The target was the chaperone NapD from Alphaproteobacteria, or possibly one domain of it: MLNICGCLVHTMPEMTDSVIAAINEIEGGEVHAQEDGRIVVTVEDTETQRASEQIMDMHQIPGVLTVTLTYHHFEEMGASAPNLDQPTH

The starting binder was a nanobody (VHH) of 118 residues: EVQLVESGGGLVQPGGSLTLSCAASGSTFGIVAMAWYRQAPGKKRELVAGINIGGYTYYMDSVKGRFTISRDNAKNSVYLQMNSLRAEDTAVYYCAAYQLTSSLTEYWGQGTLVTVSS

Folding the sequences together gives this model.
Amino acid sequence: MLNICGCLVHTMPEMTDSVIAAINEIEGGEVHAQEDGRIVVTVEDTETQRASEQIMDMHQIPGVLTVTLTYHHFEEMGASAPNLDQPTH
Amino acid sequence: EVQLVESGGGLVQPGGSLTLSCAASGSTFGIVAMAWYRQAPGKKRELVAGINIGGYTYYMDSVKGRFTISRDNAKNSVYLQMNSLRAEDTAVYYCAAYQLTSSLTEYWGQGTLVTVSS
């Protein structure tokens, strides 16, 4: 079962580069964009870590103010066509 | 509106200690992080320490081991314990709060002066 979450990571702007580097070390995490202390990230379940745990880990990164869930996609692995939810506010 | 009131600044000798306090009041729902910045004369304002709603902290390298940020969520307050103070720590210290509602809003206090001098 694959769980993919779109997140907005709010960071202190001067910490953006180090936060991005730390997110890129999260196994299921991927940075897609950044602007003015806002970093668009997806996280997905891995063999060892659920997406929810990765979201909690992002709160621990130095410079992160908060992480908000903006998008959630749920997909059964190898069984279904992709089922995409609309982004939330 | 969030109002931030800093206190605890003053004159201290090198090696001394001070505790800065910052209390948030007004419409404080949604404050997700608070931080201390400082600005010395002729220098850019710099982030000193921060703490987020999960309790995770950040410190600039030159203050690690000497400064400790902490918070009291019930009082919407943040504290900066400053130990082993050096002349280079002389600055106006500003409290910042970050509030998330429909968007992220940054609030600033008026600052408190810390002077480290013999």

The site combined NapD strand residues His10, Leu65 and Thr66, helical residues Glu14, Met15, His59 and Gln60, and loop residues Met12, Pro62 and Val64. The nanobody met it with its three binding loops, CDR1 to CDR3, and framework residues Tyr37 and Leu47. Numbering is sequential along each chain and follows no antibody scheme.

All structures and binding effects here were computed, not measured. Each design made one substitution in the current lead, the best binder up to that point.

## Design 1: L104S

L104S versus the starting binder: the predicted advantage went to the starting binder. Leu104 in CDR3 had rested against target His10, and the serine variant could not be placed reliably on NapD. The small polar side chain may have covered the histidine too poorly.

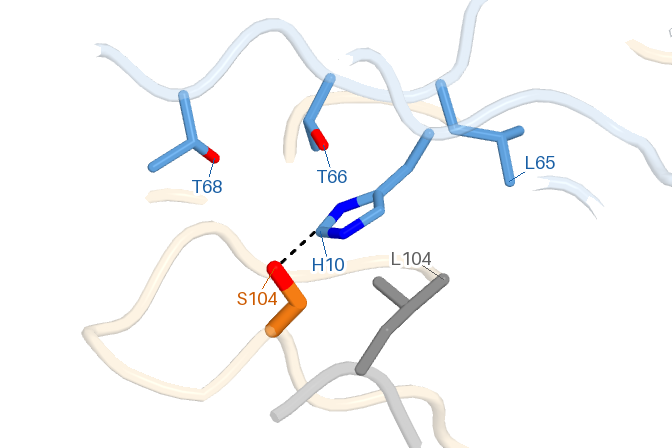
L104S near target His10, Leu65, Thr66 and Thr68, with the old side chain gray, the new one orange and target residues blue. Dashes in these pictures mark polar contacts in a single prediction; the text counts only contacts that most of the models share.

## Design 2: Y98N

The Y98N variant was predicted to bind less tightly than the current lead. Tyr98 in CDR3 had lain against target Leu65. No dependable binding geometry emerged with asparagine, which is probably too short and polar to replace a ring against that hydrophobic side chain.

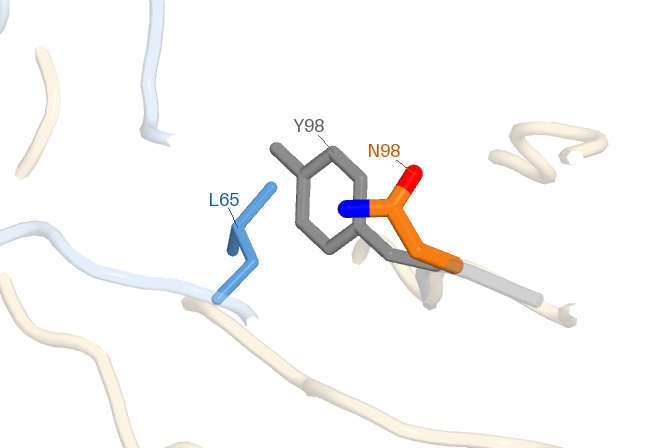
Y98N laid onto the earlier design's pose, with target Leu65.

## Design 3: L104D

Predicted binding under L104D was impaired. Aspartate can pair with a protonated histidine, but the modelled complex was too uncertain to show any such replacement for leucine's contact with target His10. As with serine, the loss of nonpolar surface was a plausible cause.

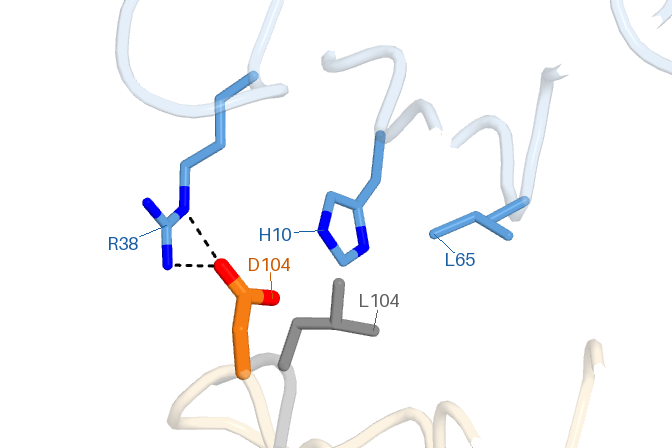
L104D with target His10, Arg38 and Leu65.

## Design 4: A35F

Between A35F and the current lead, the prediction favored the lead. Ala35 in CDR1 had only grazed target Met12, and the phenylalanine variant had no trustworthy placement. A light contact need not mean spare room, and the ring may have crowded its surroundings.

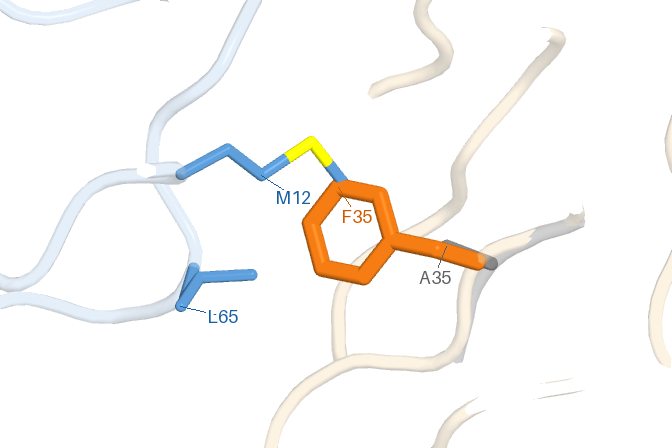
A35F laid onto the earlier design's pose, with target Met12 and Leu65.

## Design 5: Y56E

The Y56E variant was expected to bind more weakly than the current lead. Tyr56 in CDR2 had leaned on target His59 and Gln60, whereas the arrangement with glutamate was unresolved. Bringing a charge into this contact may have cost more in lost hydration than it returned.

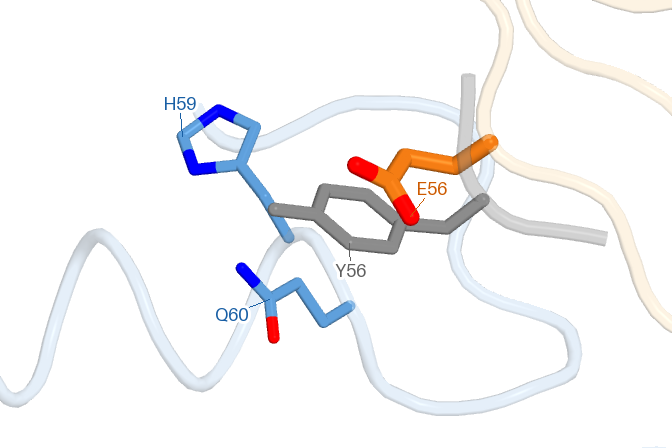
Y56E with target His59 and Gln60.

## Design 6: Y56N

Modelled binding under Y56N was preserved. Asparagine gave up tyrosine's contact with target His59 but stayed against Gln60 and hydrogen-bonded to it. Elsewhere, binder Asn52 lost its contact with target Leu65. The new bond may have offset these losses, and the tie left the starting binder as the current lead.

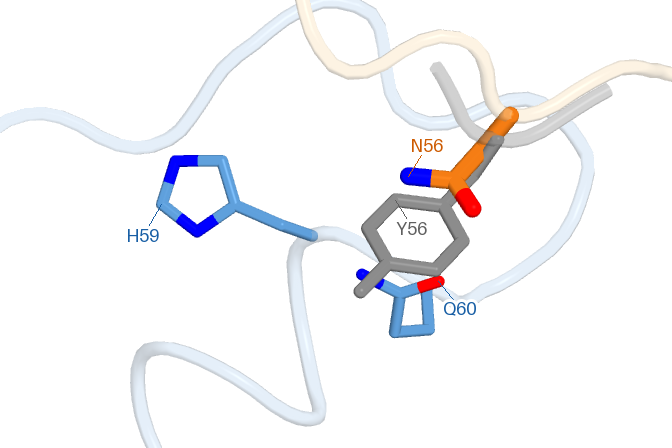
Y56N with target His59 and Gln60.

## Design 7: N52F

N52F versus the current lead: the computed advantage lay with the lead. Asn52 in CDR2 had hydrogen-bonded to the backbone of target His59 and Val64 and touched Leu65. A phenylalanine side chain cannot make those bonds, which may explain why no convincing complex was obtained.

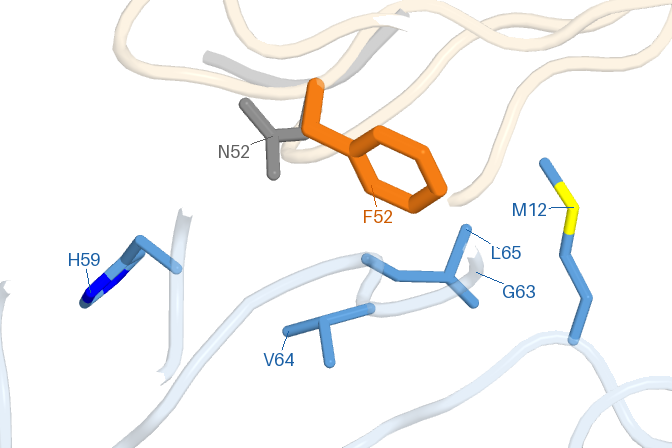
N52F laid onto the earlier design's pose, with target residues including His59, Val64 and Leu65.

## Design 8: N52W

The N52W variant was predicted to hold NapD less tightly than the current lead. Its position on the target was uncertain. Tryptophan can donate a hydrogen bond, but its bulky ring probably could not reproduce the fit of asparagine's amide against the target backbone.

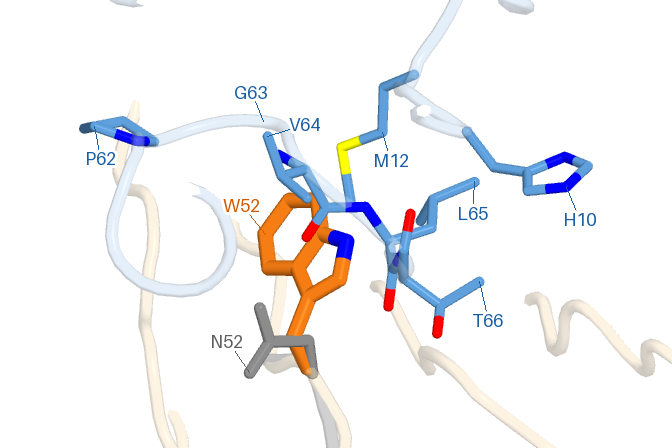
N52W laid onto the earlier design's pose, with target residues including Gly63, Val64 and Leu65.

## Design 9: L104Y

Computed binding under L104Y was impaired. Leucine had contacted target His10, and no reliable model showed what tyrosine did instead. Together with the serine and aspartate results, this suggested a preference for a medium-sized aliphatic side chain.

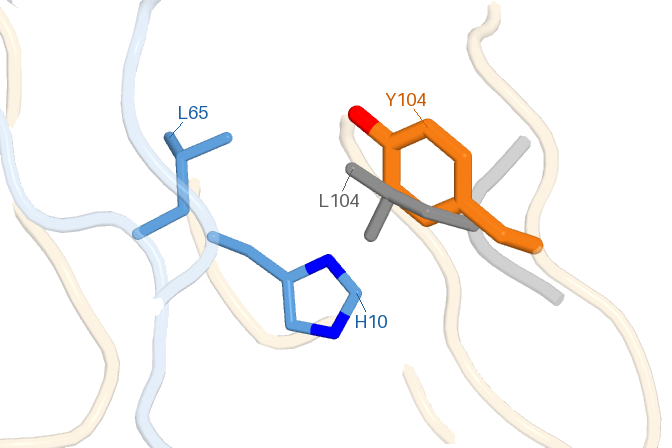
L104Y laid onto the earlier design's pose, with target His10 and Leu65.

## Design 10: G54L

G54L versus the current lead: the predicted advantage went to the variant. Gly54 in CDR2 had made no consistent contact with NapD, whereas leucine reached target His59. Adding a side chain probably helped by burying more of that helical residue. This design became the current lead, and G54L was carried forward.

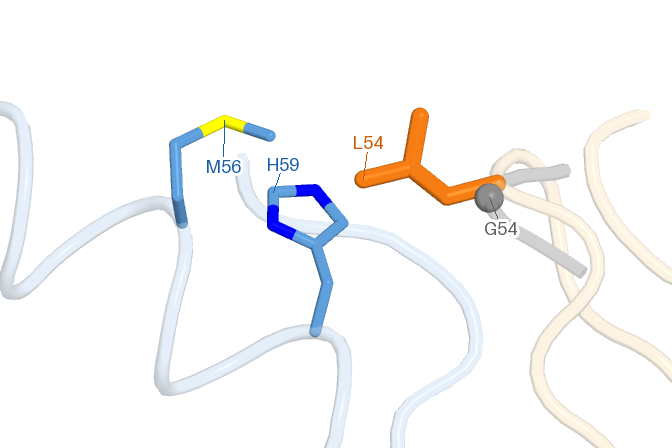
G54L with target Met56 and His59.

## Design 11: V32I

The V32I variant was predicted to bind about as tightly as the current lead. Val32 in CDR1 had sat against target Thr66. Isoleucine, similarly branched but one carbon larger, kept that contact and also reached Leu65. The extra reach brought no clear benefit, so valine stayed.

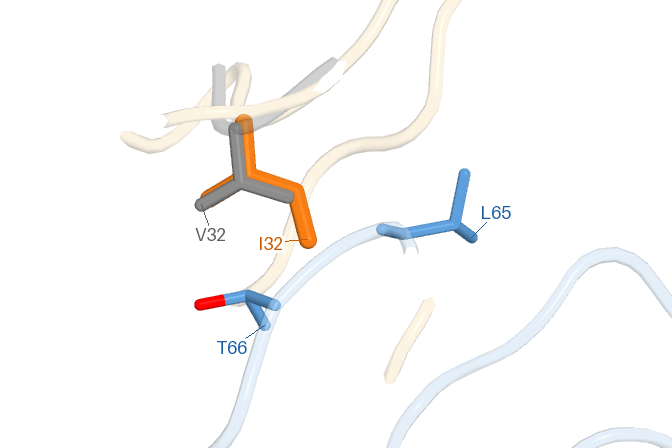
V32I with target Leu65 and Thr66.

## Design 12: Y98V

Predicted binding under Y98V was severely impaired. In the current lead, Tyr98 touched both Met12 and Leu65 of the target, while the valine variant could not be positioned with confidence. Since asparagine had also fared poorly, the ring's reach and breadth seemed to matter beyond hydrophobicity alone.

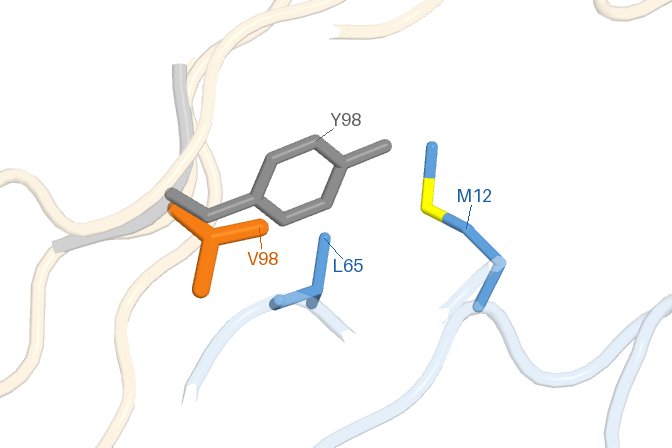
Y98V laid onto the earlier design's pose, with target Met12 and Leu65.

## Design 13: Y56N with Leu54

Y56N versus the current lead, now carrying Leu54: the prediction favored the lead. Asparagine again lost target His59 and stayed against Gln60, this time hydrogen-bonding to the backbone of Gln60 and Ile61. The contacts did not clearly explain why the earlier tie became a loss, but added hydrogen bonds evidently guaranteed no gain.

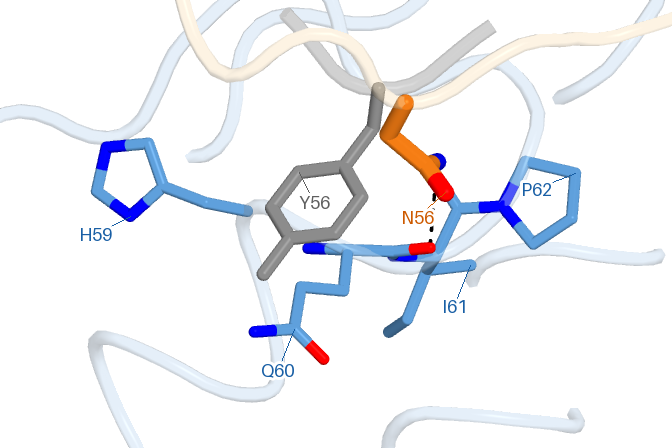
Y56N with target His59, Gln60, Ile61 and Pro62.

## Design 14: L54K

The L54K variant was expected to bind about as well as the current lead. Lysine kept leucine's contact with target His59 and added Met56. Its long hydrocarbon stem can serve as a nonpolar surface, which may be why it matched leucine. Leu54 was retained.

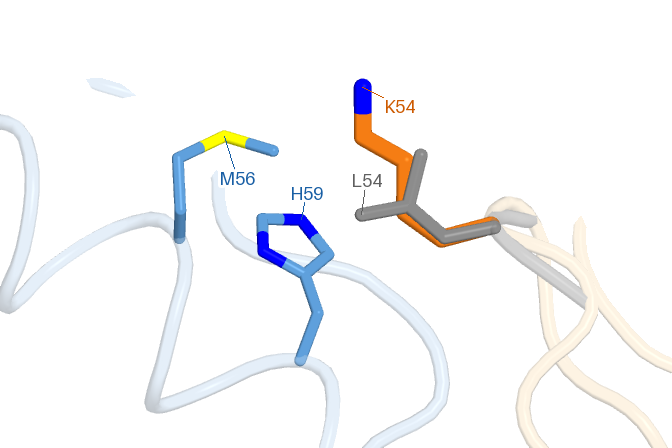
L54K with target Met56 and His59.

## Design 15: A33M

Modelled binding under A33M was greatly weakened. Ala33 in CDR1 had nestled against target Leu65, and methionine left the complex poorly defined. Where a methyl group already reached the target, a much longer side chain probably had nowhere to go.

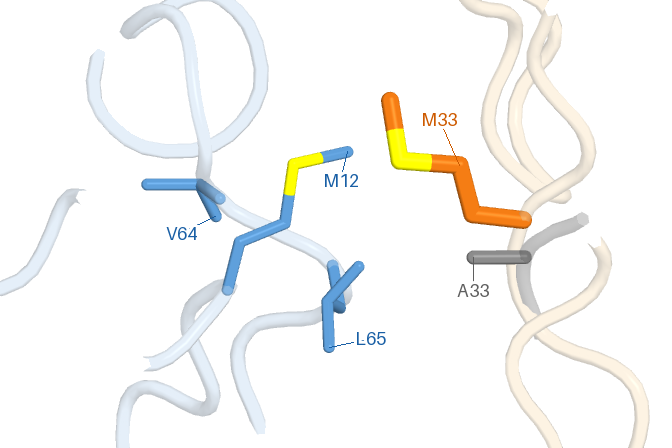
A33M with target Met12, Val64 and Leu65.

## Design 16: L104Y with Leu54

Between L104Y and the current lead, the computed advantage again went to the lead. Here Leu104 only brushed target His10 and Leu65, while tyrosine pressed against both. These fuller contacts did not explain the poorer outcome, a reminder that more contact need not mean a better design.

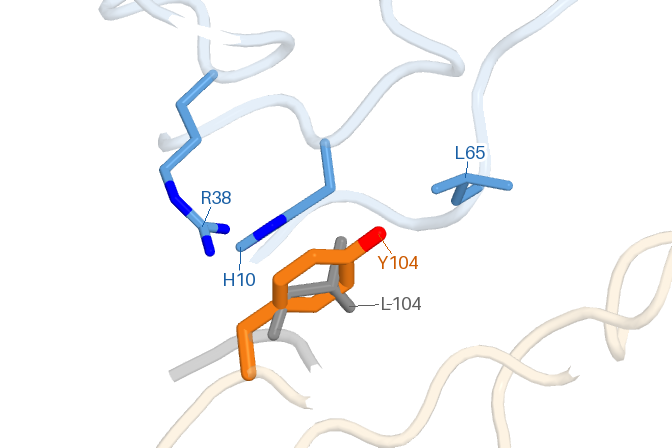
L104Y with target His10, Arg38 and Leu65.

## Design 17: Y58A

The Y58A variant was predicted to bind more tightly than the current lead. Tyr58 in CDR2 had contacted target Met15 and Pro62, and alanine still reached both. Meanwhile, binder Leu47 gained contact with target Glu14 and Met15, and binder Leu104 settled back against target His10. Removing the ring may have let the surfaces sit closer. The new lead carried G54L/Y58A.

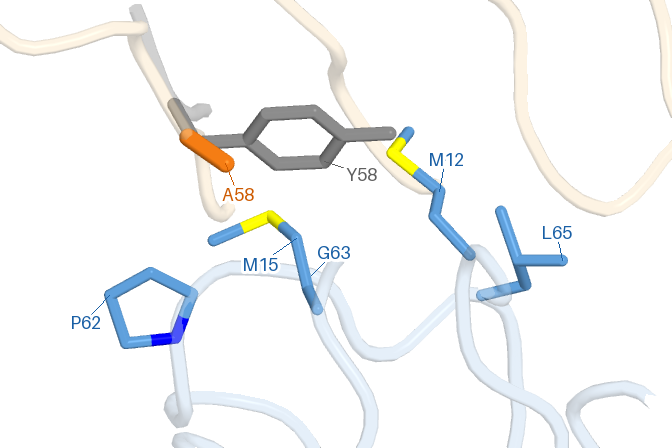
Y58A with target residues including Met12, Met15 and Pro62.

## Design 18: Y56I

Computed binding under Y56I was improved. Tyrosine had touched target His59 and Gln60, whereas isoleucine lay against Gln60 and Pro62. Leu100 in CDR3 also gained contact with target Thr68. A branched hydrocarbon plausibly suited proline's nonpolar ring better than tyrosine, asparagine or glutamate did. The current lead now carried G54L/Y56I/Y58A.

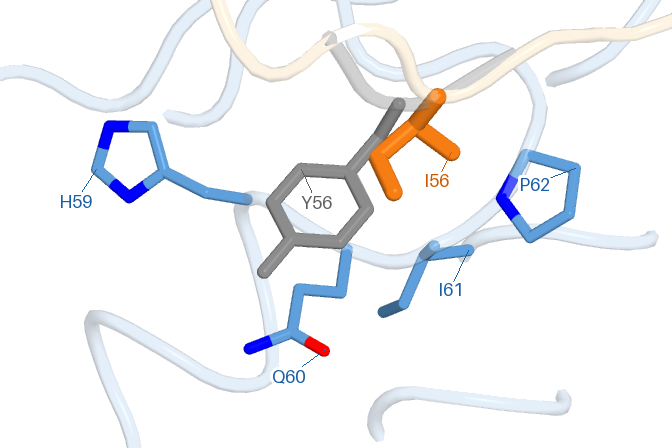
Y56I with target His59, Gln60, Ile61 and Pro62.

## Design 19: N52T

N52T versus the current lead: the predicted advantage went to the lead by a wide margin. Asn52 had still bonded to the backbone of target His59 and Val64, and threonine gave no credible bound arrangement. Although polar, threonine is shorter and branched. Alongside the aromatic substitutions, this pointed to a need for asparagine's particular geometry.

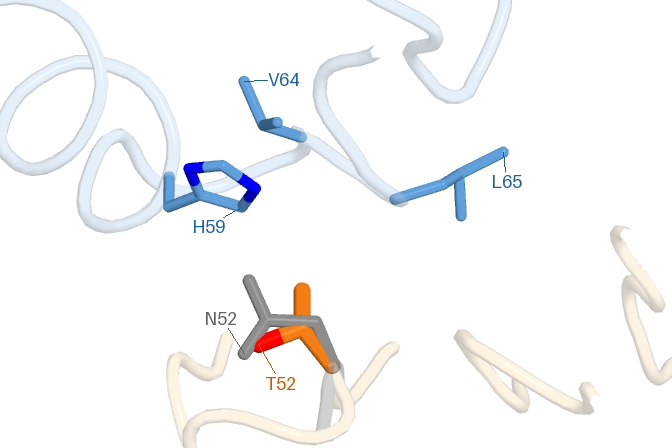
N52T laid onto the earlier design's pose, with target His59, Val64 and Leu65.

## The final lead and the target's preferences

The best design overall was G54L/Y56I/Y58A, with all its substitutions in CDR2. It was predicted to bind far better than the starting binder, and its interface was modelled with confidence.

Its sequence was: EVQLVESGGGLVQPGGSLTLSCAASGSTFGIVAMAWYRQAPGKKRELVAGINILGITAYMDSVKGRFTISRDNAKNSVYLQMNSLRAEDTAVYYCAAYQLTSSLTEYWGQGTLVTVSS

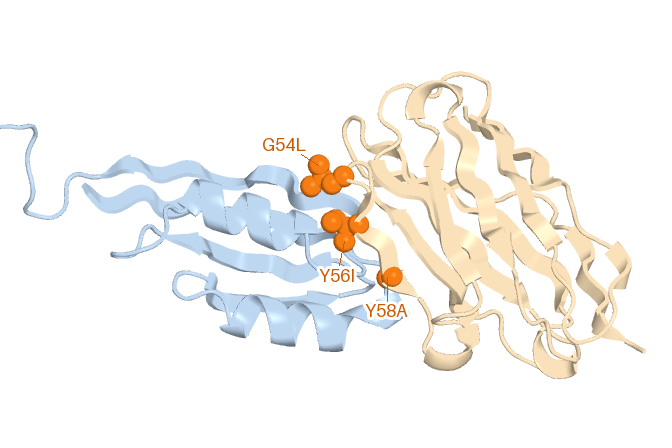
The whole final complex, with NapD pale blue, the binder pale orange and the side chains that differ from the start as orange spheres.

The predictions favored a binder anchored by Asn52 bonding to the target backbone at His59 and Val64, with small Ala33 and aromatic Tyr58's replacement, Ala58, leaving room for a close fit, and the ring of Tyr98 covering target Leu65. In CDR2 they also favored a side chain long enough to reach target His59 from position 54, either leucine or lysine, and a branched nonpolar residue at 56 against target Gln60 and Pro62. Leucine was preferred at 104 beside target His10, while valine and isoleucine served equally at 32 beside target Thr66. Binder Tyr37, hydrogen-bonded to target Glu14, completed the interface with Leu47 and Leu100, although none of these was varied.

The predictions disfavored bulk at binder positions 33 and 35, glutamate at 56, and serine, aspartate or tyrosine at 104, while asparagine at 56 was neutral at best. They argued most strongly for keeping the amide at 52, the ring at 98 and a small side chain at 33.